# Substitutions in a nanobody against an acyl carrier protein

The target was the acyl carrier protein from unclassified Candidatus Omnitrophota.

Target sequence: MTPNSALAVRESSKIKSDVRKLVAQIAKMDAGKVRESASIRDDLGIDSLAAMEILASIEKRLGIVIDEAKAFDVVTVEDLLDLVTQCLKKKKRL

Starting nanobody, numbered sequentially along the chain: QVQLQESGGGLVQAGGSLRLSCAASGNTFNINALGWYRQAPGKEREFVAGIGDSRTLYADSVKGRFTISRDNAKNTVYLQMNSLKPEDTAVYYCAALPPGGFGAYWGQGTQVTVSS

Computed backbone of the complex, before any changes:
């Protein structure tokens, strides 16, 4: 693993941690409950208004635009984290 | 499917007021939240205000100046914008979110220009 690869892995892990913390803050729940396997709707009870706030907060904090078409496919926290990571990779290539 | 049409944008002097409307049509029974986003040239799209079943939410930059409201009989959401500033200049987009997930239906946007 090169130094650039190790830095990229640490950056991705921190981004995922920051997004999970943001979700917990907006949904007013303990960060420990925002596990990657948790269903955003069924397990976390996040309503549509909270989802609007979470999306907007992620976009502003990370300086990205979430792909609306792919956002419909998000079910779990892991799905959200993967989408955010994908959007960040797209931004860095531009 | 849900279609959203914004209206009410235009040119207004700083300190003035403007009221935006967003009419929703199609299968609107699946819409749990409606809201407004805006995008200024060269900036990321940002959340402005949202309204759900029992609560409203505002971005800090518009609190006390903007009011979101909803007319369920007309399937329409409104954004009353008072004390407008040049910094409020943007294309304003209506968004409608069904229950669960993060997917949204978007309008085409309406331009708001606030001159000094």
């Amino acid at each position: 693993m090169t130094p650039n690869s190790a830095l990229a892995v640490r950056e991705s892990s921190k981004i995922k941690s920051d997004v999970r913390k943001l979700v917990a803050q907006i949904a007013k729940m303990d960060a420990g409950k925002v596990r990657e396997s948790a269903s955003i709707r069924d397990d976390l009870g996040i309503d549509s208004l909270a989802a609007m706030e979470i999306l907007a907060s992620i976009e502003k904090r990370l300086g990205i635009v979430i792909d609306e078409a792919k956002a419909f496919d998000v079910v779990t926290v892991e799905d959200l984290l993967d989408l955010v990571t994908q959007c960040l990779k797209k931004k860095k290539r531009l | 499917q849900v279609q959203l049409q914004e209206s009410g944008g235009g040119l207004v002097q700083a300190g003035g007021s403007l009221r935006l409307s967003c009419a929703a049509s199609g299968n609107t029974f699946n819409i749990n939240a409606l809201g407004w986003y805006r995008q200024a040239p060269g900036k990321e799209r940002e959340f402005v205000a949202g309204i759900g079943d029992s609560r409203t939410l505002y971005a800090d930059s518009v609190k006390g100046r903007f009011t979101i409201s909803r007319d369920n009989a007309k399937n329409t959401v409104y954004l009353q914008m008072n004390s407008l500033k040049p910094e409020d200049t943007a294309v304003y987009y209506c968004a409608a979110l069904p229950p669960g997930g993060f997917g949204a239906y978007w309008g085409q946007g309406t331009q708001v220009t606030v001159s000094s």

All structures and outcomes here were predicted rather than measured, so real binding may differ.

## Variant 1

Leu57→Trp/Leu97→Phe/Gly100→His/Tyr105→Met altered the binder's CDR2 and CDR3. Leu57 had rested on target Leu49 and Glu53, Leu97 on target Ser48 and Met52, and Tyr105 on target Phe72, while Gly100 had grazed target Arg41.

The variant was predicted to bind far worse than the starting design. It could not be placed reliably on the target, so crowding from the three enlarged side chains was only a possible explanation.

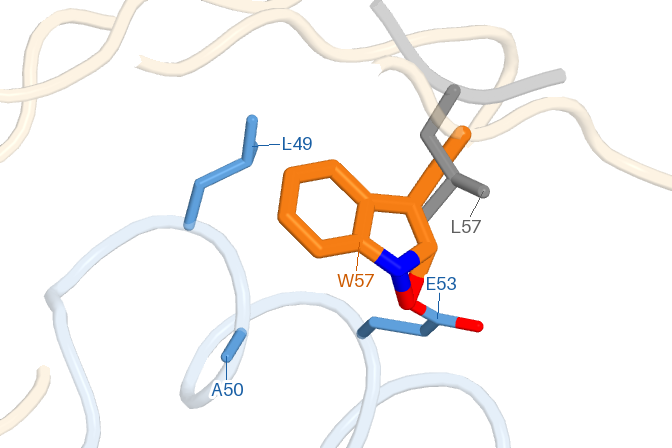
Leu57→Trp, with the old side chain in gray, the new one in orange, and target Leu49, Ala50 and Glu53 in blue. Throughout, dashed lines are the polar contacts of just the one model drawn; only those that persist from model to model count as bonds in the text.

## Variant 2

The starting design received Leu34→Tyr/Leu57→Phe/Phe102→Val/Gly103→Lys. Phe102 in CDR3 had sat among target Ile40, Ala51, Ile54, Leu55, Val74 and Leu80, and Leu57 against target Leu49 and Glu53. Leu34 in CDR1 had brushed target Met52, and Gly103 target Ala71 and Phe72.

Computed binding went down sharply, and no dependable complex emerged. Valine may have been too small for the hydrophobic pocket around Phe102, though any of the four substitutions could have contributed.

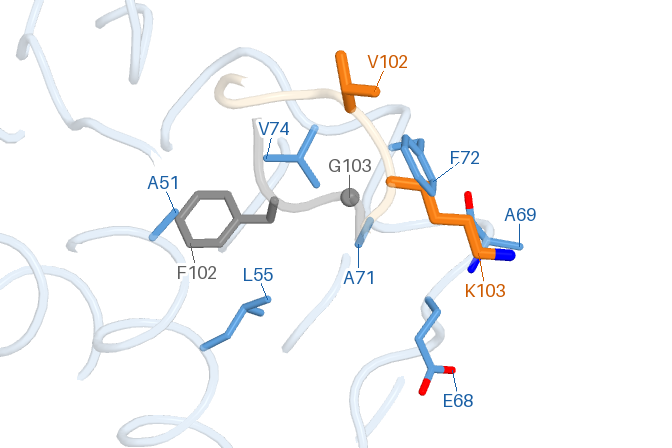
Phe102→Val/Gly103→Lys laid onto the earlier design's pose, near target Ala51, Leu55, Ala71, Phe72 and Val74.

## Variant 3

Leu34→Val/Ile51→Phe changed two binder residues that had only marginal contact with target Met52 and Leu49, respectively.

The result was a large predicted loss relative to the start, with the binding position left uncertain. Such faint original contacts did not explain it. These residues may instead have supported the shapes of CDR1 and CDR2 from within the nanobody.

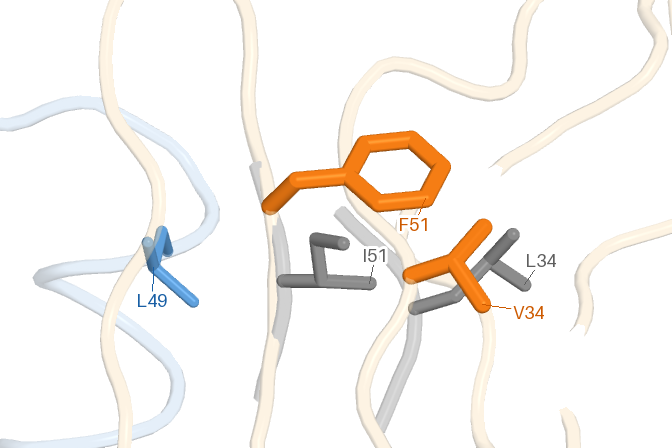
Leu34→Val/Ile51→Phe, shown with target Leu49.

## Variant 4

Gly52→Gln/Gly101→Gln added side chains in CDR2 and CDR3. Binder Gly52 had lain just within reach of target Leu49, and Gly101 of target Ala51 and Val74.

Predicted affinity increased, and this variant became the running best. Gln52 settled against target Asp47 and Leu49 and hydrogen-bonded to the backbone of target Ser48 and Leu49. Gln101 only skimmed target Ala51 and Phe72. An amide long enough to reach the target backbone made Gln52 the likelier contributor, although it was not tested alone.

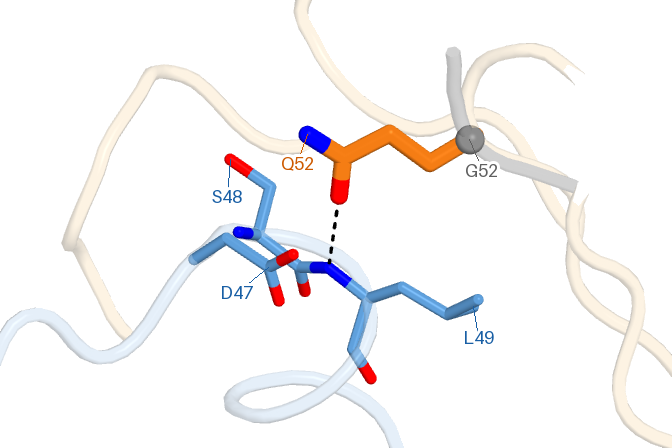
Gly52→Gln beside target Asp47, Ser48 and Leu49.

## Variant 5

Phe102→Val/Gly103→Leu was made with both new glutamines in place. Phe102 had occupied the pocket formed by target Ile40, Ala51, Ile54, Leu55 and Leu80, and Gly103 had lightly touched target Glu68, Ala71 and Phe72.

This pair was predicted to bind far worse than the running best. Val102 leaned only on target Val74, and Leu103 scarcely reached target Phe72. An underfilled pocket was a likely cause, and losing the flexible glycine may also have strained the loop.

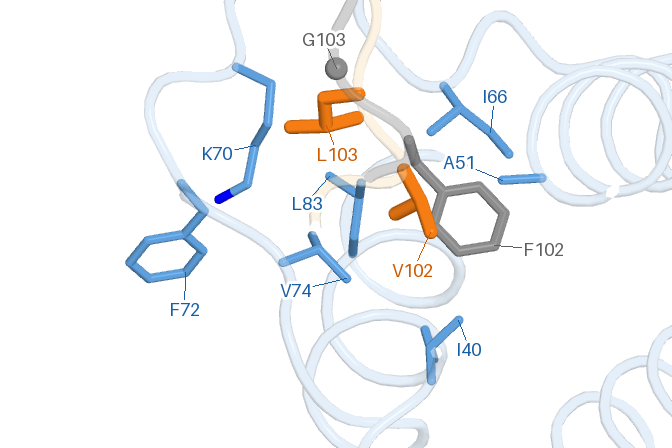
Phe102→Val/Gly103→Leu with target Ile40, Ala51, Phe72 and Val74.

## Variant 6

Pro99→Tyr/Gln101→Glu replaced two loosely engaged CDR3 residues. Pro99 had grazed target Arg41 and Ser48, and Gln101 target Ala51 and Phe72.

Computed binding stayed about the same, and neither substitution was kept. Tyr99 lay against target Arg41 and Glu101 remained peripheral, while binder Leu97 lost its contact with target Ala51. The added and lost contacts may have offset each other.

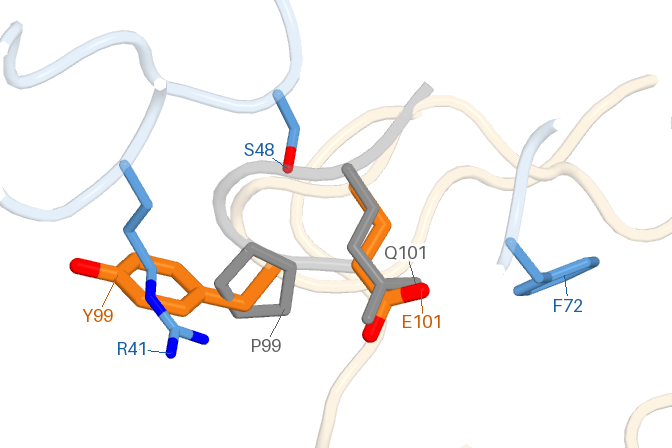
Pro99→Tyr/Gln101→Glu with target Arg41, Ser48 and Phe72.

## Variant 7

The next variant carried Arg55→Phe/Leu57→His/Leu97→Arg/Pro99→Gln. Binder Arg55 had formed a salt bridge with target Asp47 and rested on target Leu49. Leu57 had met target Glu53, Leu97 target Ala51 and Met52, and Pro99, faintly, target Arg41 and Ser48.

Predicted affinity decreased steeply against the running best. No trustworthy arrangement of the two proteins was found. Removing a salt bridge and putting a charge against a nonpolar patch were both plausible causes.

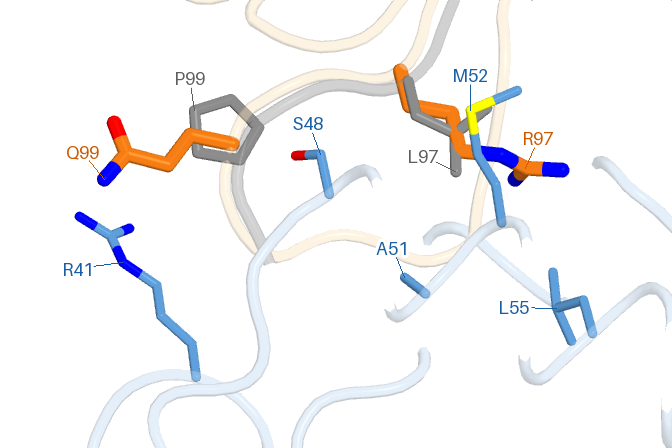
Leu97→Arg/Pro99→Gln with target Arg41, Ser48, Ala51 and Met52.

## Variant 8

Leu57→Thr/Tyr105→Lys exchanged binder residues that had rested on target Glu53 and Phe72, respectively.

A predicted loss followed, leaving the running best unchanged. Thr57 touched target Leu49 and Glu53 and hydrogen-bonded to the latter. However, Lys105 found no lasting partner, and binder Phe102 slipped away from target Leu55. Losing the aromatic contact with target Phe72 probably counted for more than the added hydrogen bond.

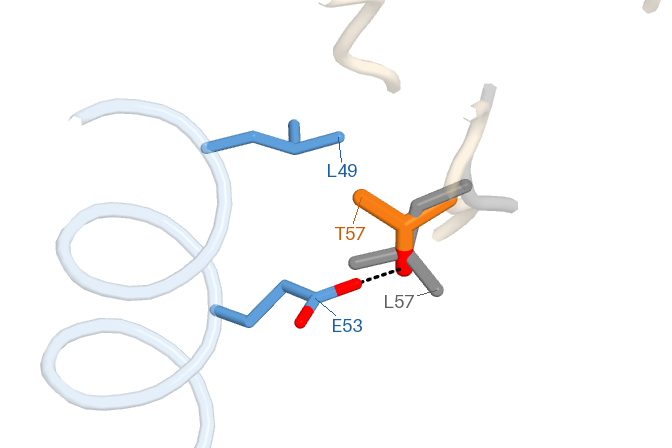
Leu57→Thr beside target Leu49 and Glu53.

## Variant 9

Leu97→Met/Ala104→Leu lengthened two nonpolar CDR3 side chains. Leu97 had contacted target Ala51 and Met52, whereas Ala104 had only brushed target Phe72.

Computed binding went up substantially, and both substitutions joined the running best. Met97 spanned target Ser48, Ala51 and Met52, and Leu104 lightly touched target Met52, Leu55 and Phe72. The backbones of binder Pro98 and Gln101 gained hydrogen bonds to target Arg41, and binder Ala33 came against target Leu49. Together, the substitutions seemed to seat the whole loop better.

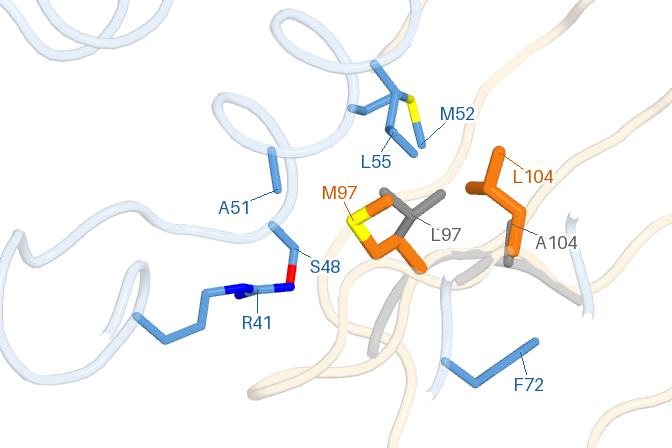
Leu97→Met/Ala104→Leu with target Arg41, Ser48, Ala51, Met52, Leu55 and Phe72.

## Variant 10

Pro98→Lys/Phe102→Ile was tried on the new running best. The Pro98 backbone had hydrogen-bonded to target Arg41 and Ser48, and Phe102 had filled the target's hydrophobic pocket.

Predicted affinity was essentially unchanged, so the running best stood. Lys98 kept the backbone bond to target Arg41, and binder Asn32 now bonded to target Ser48, though binder Ala33 left target Leu49. Ile102 reached target Ile40, Ala51, Leu55 and Val74. With one more carbon than valine, isoleucine apparently filled enough of the pocket in this setting.

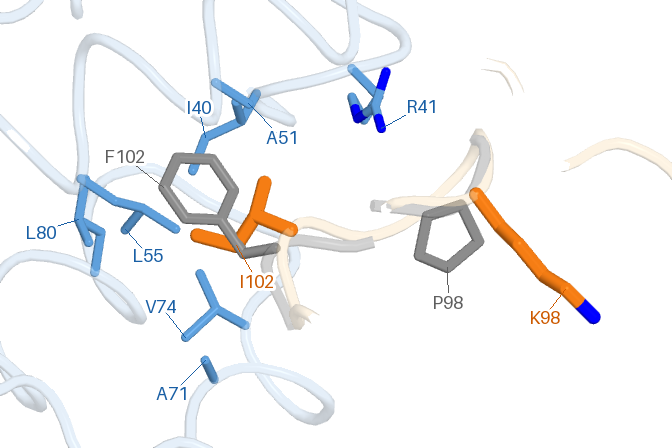
Pro98→Lys/Phe102→Ile with target Ile40, Arg41, Ala51, Leu55 and Val74.

## Variant 11

Ile51→Phe/Leu57→Arg/Met97→Arg/Pro99→Gly spanned CDR2 and CDR3. Met97 had lain across target Ser48, Ala51 and Met52, and Leu57 against target Glu53. Ile51 had just reached target Leu49, and Pro99 target Arg41 and Ser48.

The predicted loss was large, and the complex was too uncertain to read contacts from. Phe51 and Arg97 had each appeared in an earlier variant with a similar result, which cast suspicion on both without isolating either.

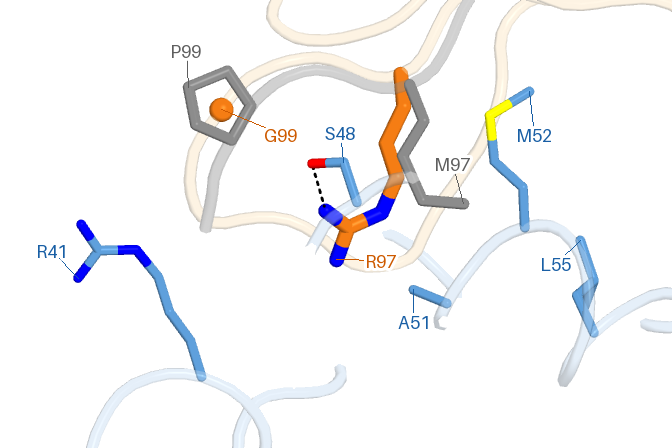
Met97→Arg/Pro99→Gly with target Arg41, Ser48, Ala51 and Met52.

## Variant 12

Asn32→Asp/Leu104→Ala put an acid in CDR1 and restored the original alanine in CDR3. Asn32 had made light contact with target Ser48, and Leu104 with target Met52, Leu55 and Phe72.

The variant was predicted to bind worse than the running best, even though Asp32 hydrogen-bonded to target Ser48. Ala104 no longer reached target Met52 or Leu55, and binder Phe47 also lost target Met52. This suggested that leucine's bulk mattered more than its light contacts implied, although the new charge may have carried its own cost.

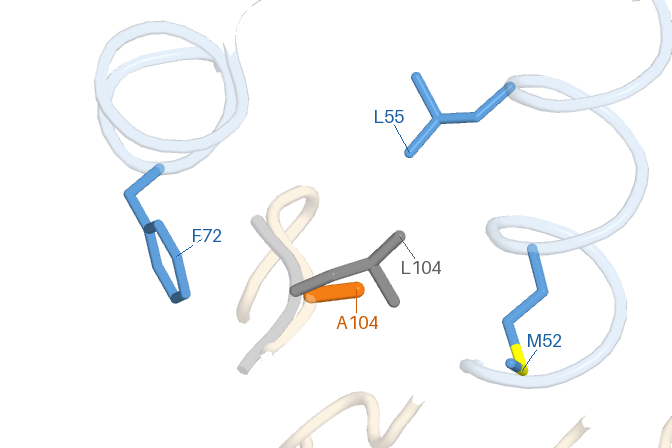
Leu104→Ala with target Met52, Leu55 and Phe72.

## Variant 13

Gln52→Glu/Pro98→Arg/Gln101→Arg/Leu104→Ala introduced three charges into the binder. Gln52 had bonded to the target backbone beside Asp47. The Pro98 backbone had bonded to target Arg41 and Ser48, Gln101 had engaged target Arg41 and Phe72, and Leu104 had skimmed target Met52, Leu55 and Phe72.

Computed binding went down markedly. Glu52 kept the backbone bonds but brought a negative charge close to target Asp47, and neither new arginine retained a bond to target Arg41. Repulsion, a looser CDR3 and the smaller Ala104 could all have contributed.

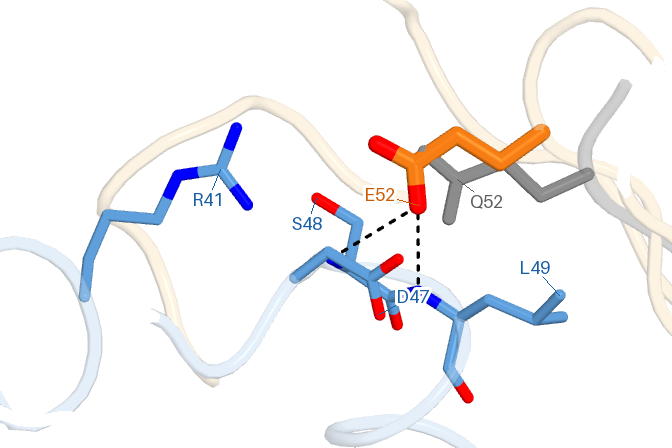
Gln52→Glu with target Arg41, Asp47, Ser48 and Leu49.

## Variant 14

Met97→Tyr/Gly103→Asn enlarged two CDR3 residues. Met97 had covered target Ser48, Ala51 and Met52, and Gly103 had grazed target Ala71 and Phe72.

Relative to the running best, predicted affinity decreased greatly. Tyr97 kept target Ser48 and Met52 but not Ala51. Asn103 met target Phe72, which binder Tyr105 lost, and both backbone bonds to target Arg41 disappeared. The rigid ring, the loss of glycine, or both probably displaced the loop.

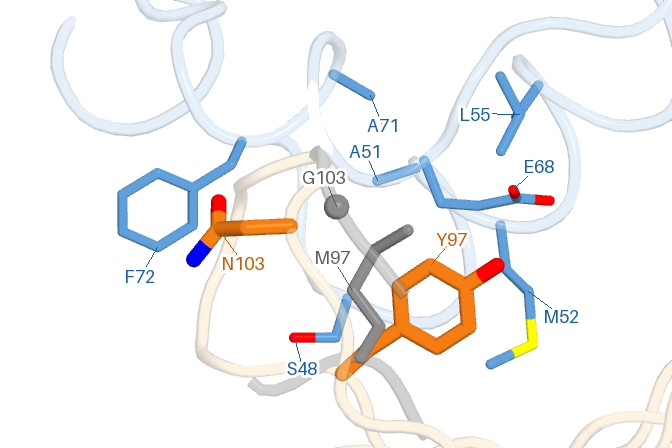
Met97→Tyr/Gly103→Asn with target Ser48, Ala51, Met52, Ala71 and Phe72.

## Variant 15

Leu34→Met/Pro98→Lys/Pro99→Glu/Phe102→Ile combined the pair from variant 10 with two more substitutions. Leu34 had brushed target Met52, and Pro99 target Arg41 and Ser48. Pro98 had bonded to the latter two through its backbone, and Phe102 had sat in the pocket.

A predicted gain made this the running best. Lys98 held target Arg41 through its backbone, Ile102 contacted target Ile40, Leu55 and Val74, and binder Asn32 bonded to target Ser48. Because variant 10 had been neutral, the difference pointed to Met34, Glu99 or both in this combination. Their contacts stayed faint and did not explain it, although Glu99 might have attracted target Arg41 from a distance.

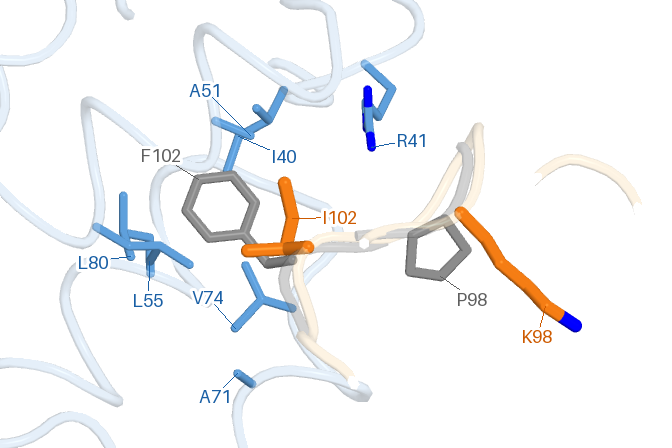
Pro98→Lys/Phe102→Ile with target Ile40, Arg41, Leu55 and Val74.

## Variant 16

Gly50→Pro/Arg55→Tyr altered CDR2 of that design. Gly50 had hardly reached target Leu49, while Arg55 had rested on it and paired with target Asp47.

Computed binding went down, and the substitutions were dropped. Pro50 pressed against target Leu49 and Met52, and other contacts appeared, including a hydrogen bond from binder Gln52 to target Asp47. Tyr55, however, only grazed target Leu49. The missing salt bridge probably outweighed the additions, though proline may also have strained the backbone.

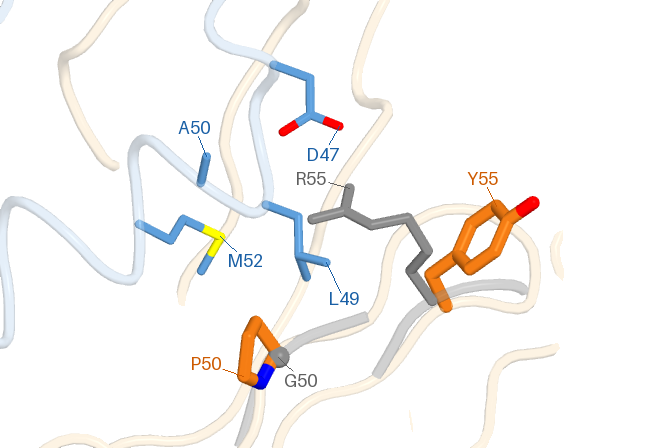
Gly50→Pro/Arg55→Tyr with target Asp47, Leu49, Ala50 and Met52.

## The final design

Variant 15 was the best overall and was predicted to bind far better than the start, with a confidently modelled interface. It carried Leu34→Met/Gly52→Gln/Leu97→Met/Pro98→Lys/Pro99→Glu/Gly101→Gln/Phe102→Ile/Ala104→Leu.

Final sequence: QVQLQESGGGLVQAGGSLRLSCAASGNTFNINAMGWYRQAPGKEREFVAGIQDSRTLYADSVKGRFTISRDNAKNTVYLQMNSLKPEDTAVYYCAAMKEGQIGLYWGQGTQVTVSS

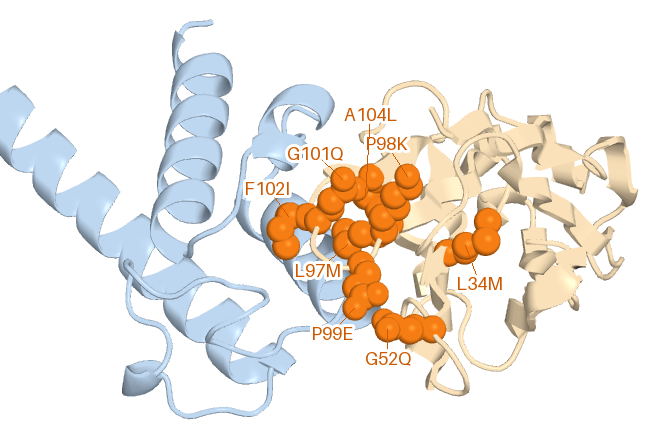
The final complex, with the target in pale blue, the binder in pale orange and side chains that differ from the start as orange spheres.

## What the predictions favored

Around target Asp47, Ser48 and Leu49, the predictions favored a neutral amide at binder position 52 to bond with the backbone, and arginine at 55 for the salt bridge. Binder Asn32 and Ala33 also engaged target Ser48, and binder Leu57 covered target Leu49 and Glu53.

The target's nonpolar surface was best matched by CDR3, with a flexible methionine at 97 and leucine at 104 around target Met52. Isoleucine or phenylalanine at 102 suited the pocket lined by target Ile40, Leu55 and Val74, and tyrosine at 105 suited target Phe72. Binder positions 98 and 101 held target Arg41 through their backbones, so loop shape probably mattered there. The unchanged framework added Arg45 against target Glu59 and Glu68, Phe47 on target Ala56, and Trp106 on target Glu68.

The predictions disfavored binders carrying glutamate at 52, phenylalanine at 51, an aromatic residue at 55, arginine or a ring at 97, valine at 102, or replacements for Leu57, Gly103 or Tyr105. Each came with other substitutions, so individual blame remained uncertain. Added contacts generally did not pay off when the salt bridge, the pocket or the seating of CDR3 was given up.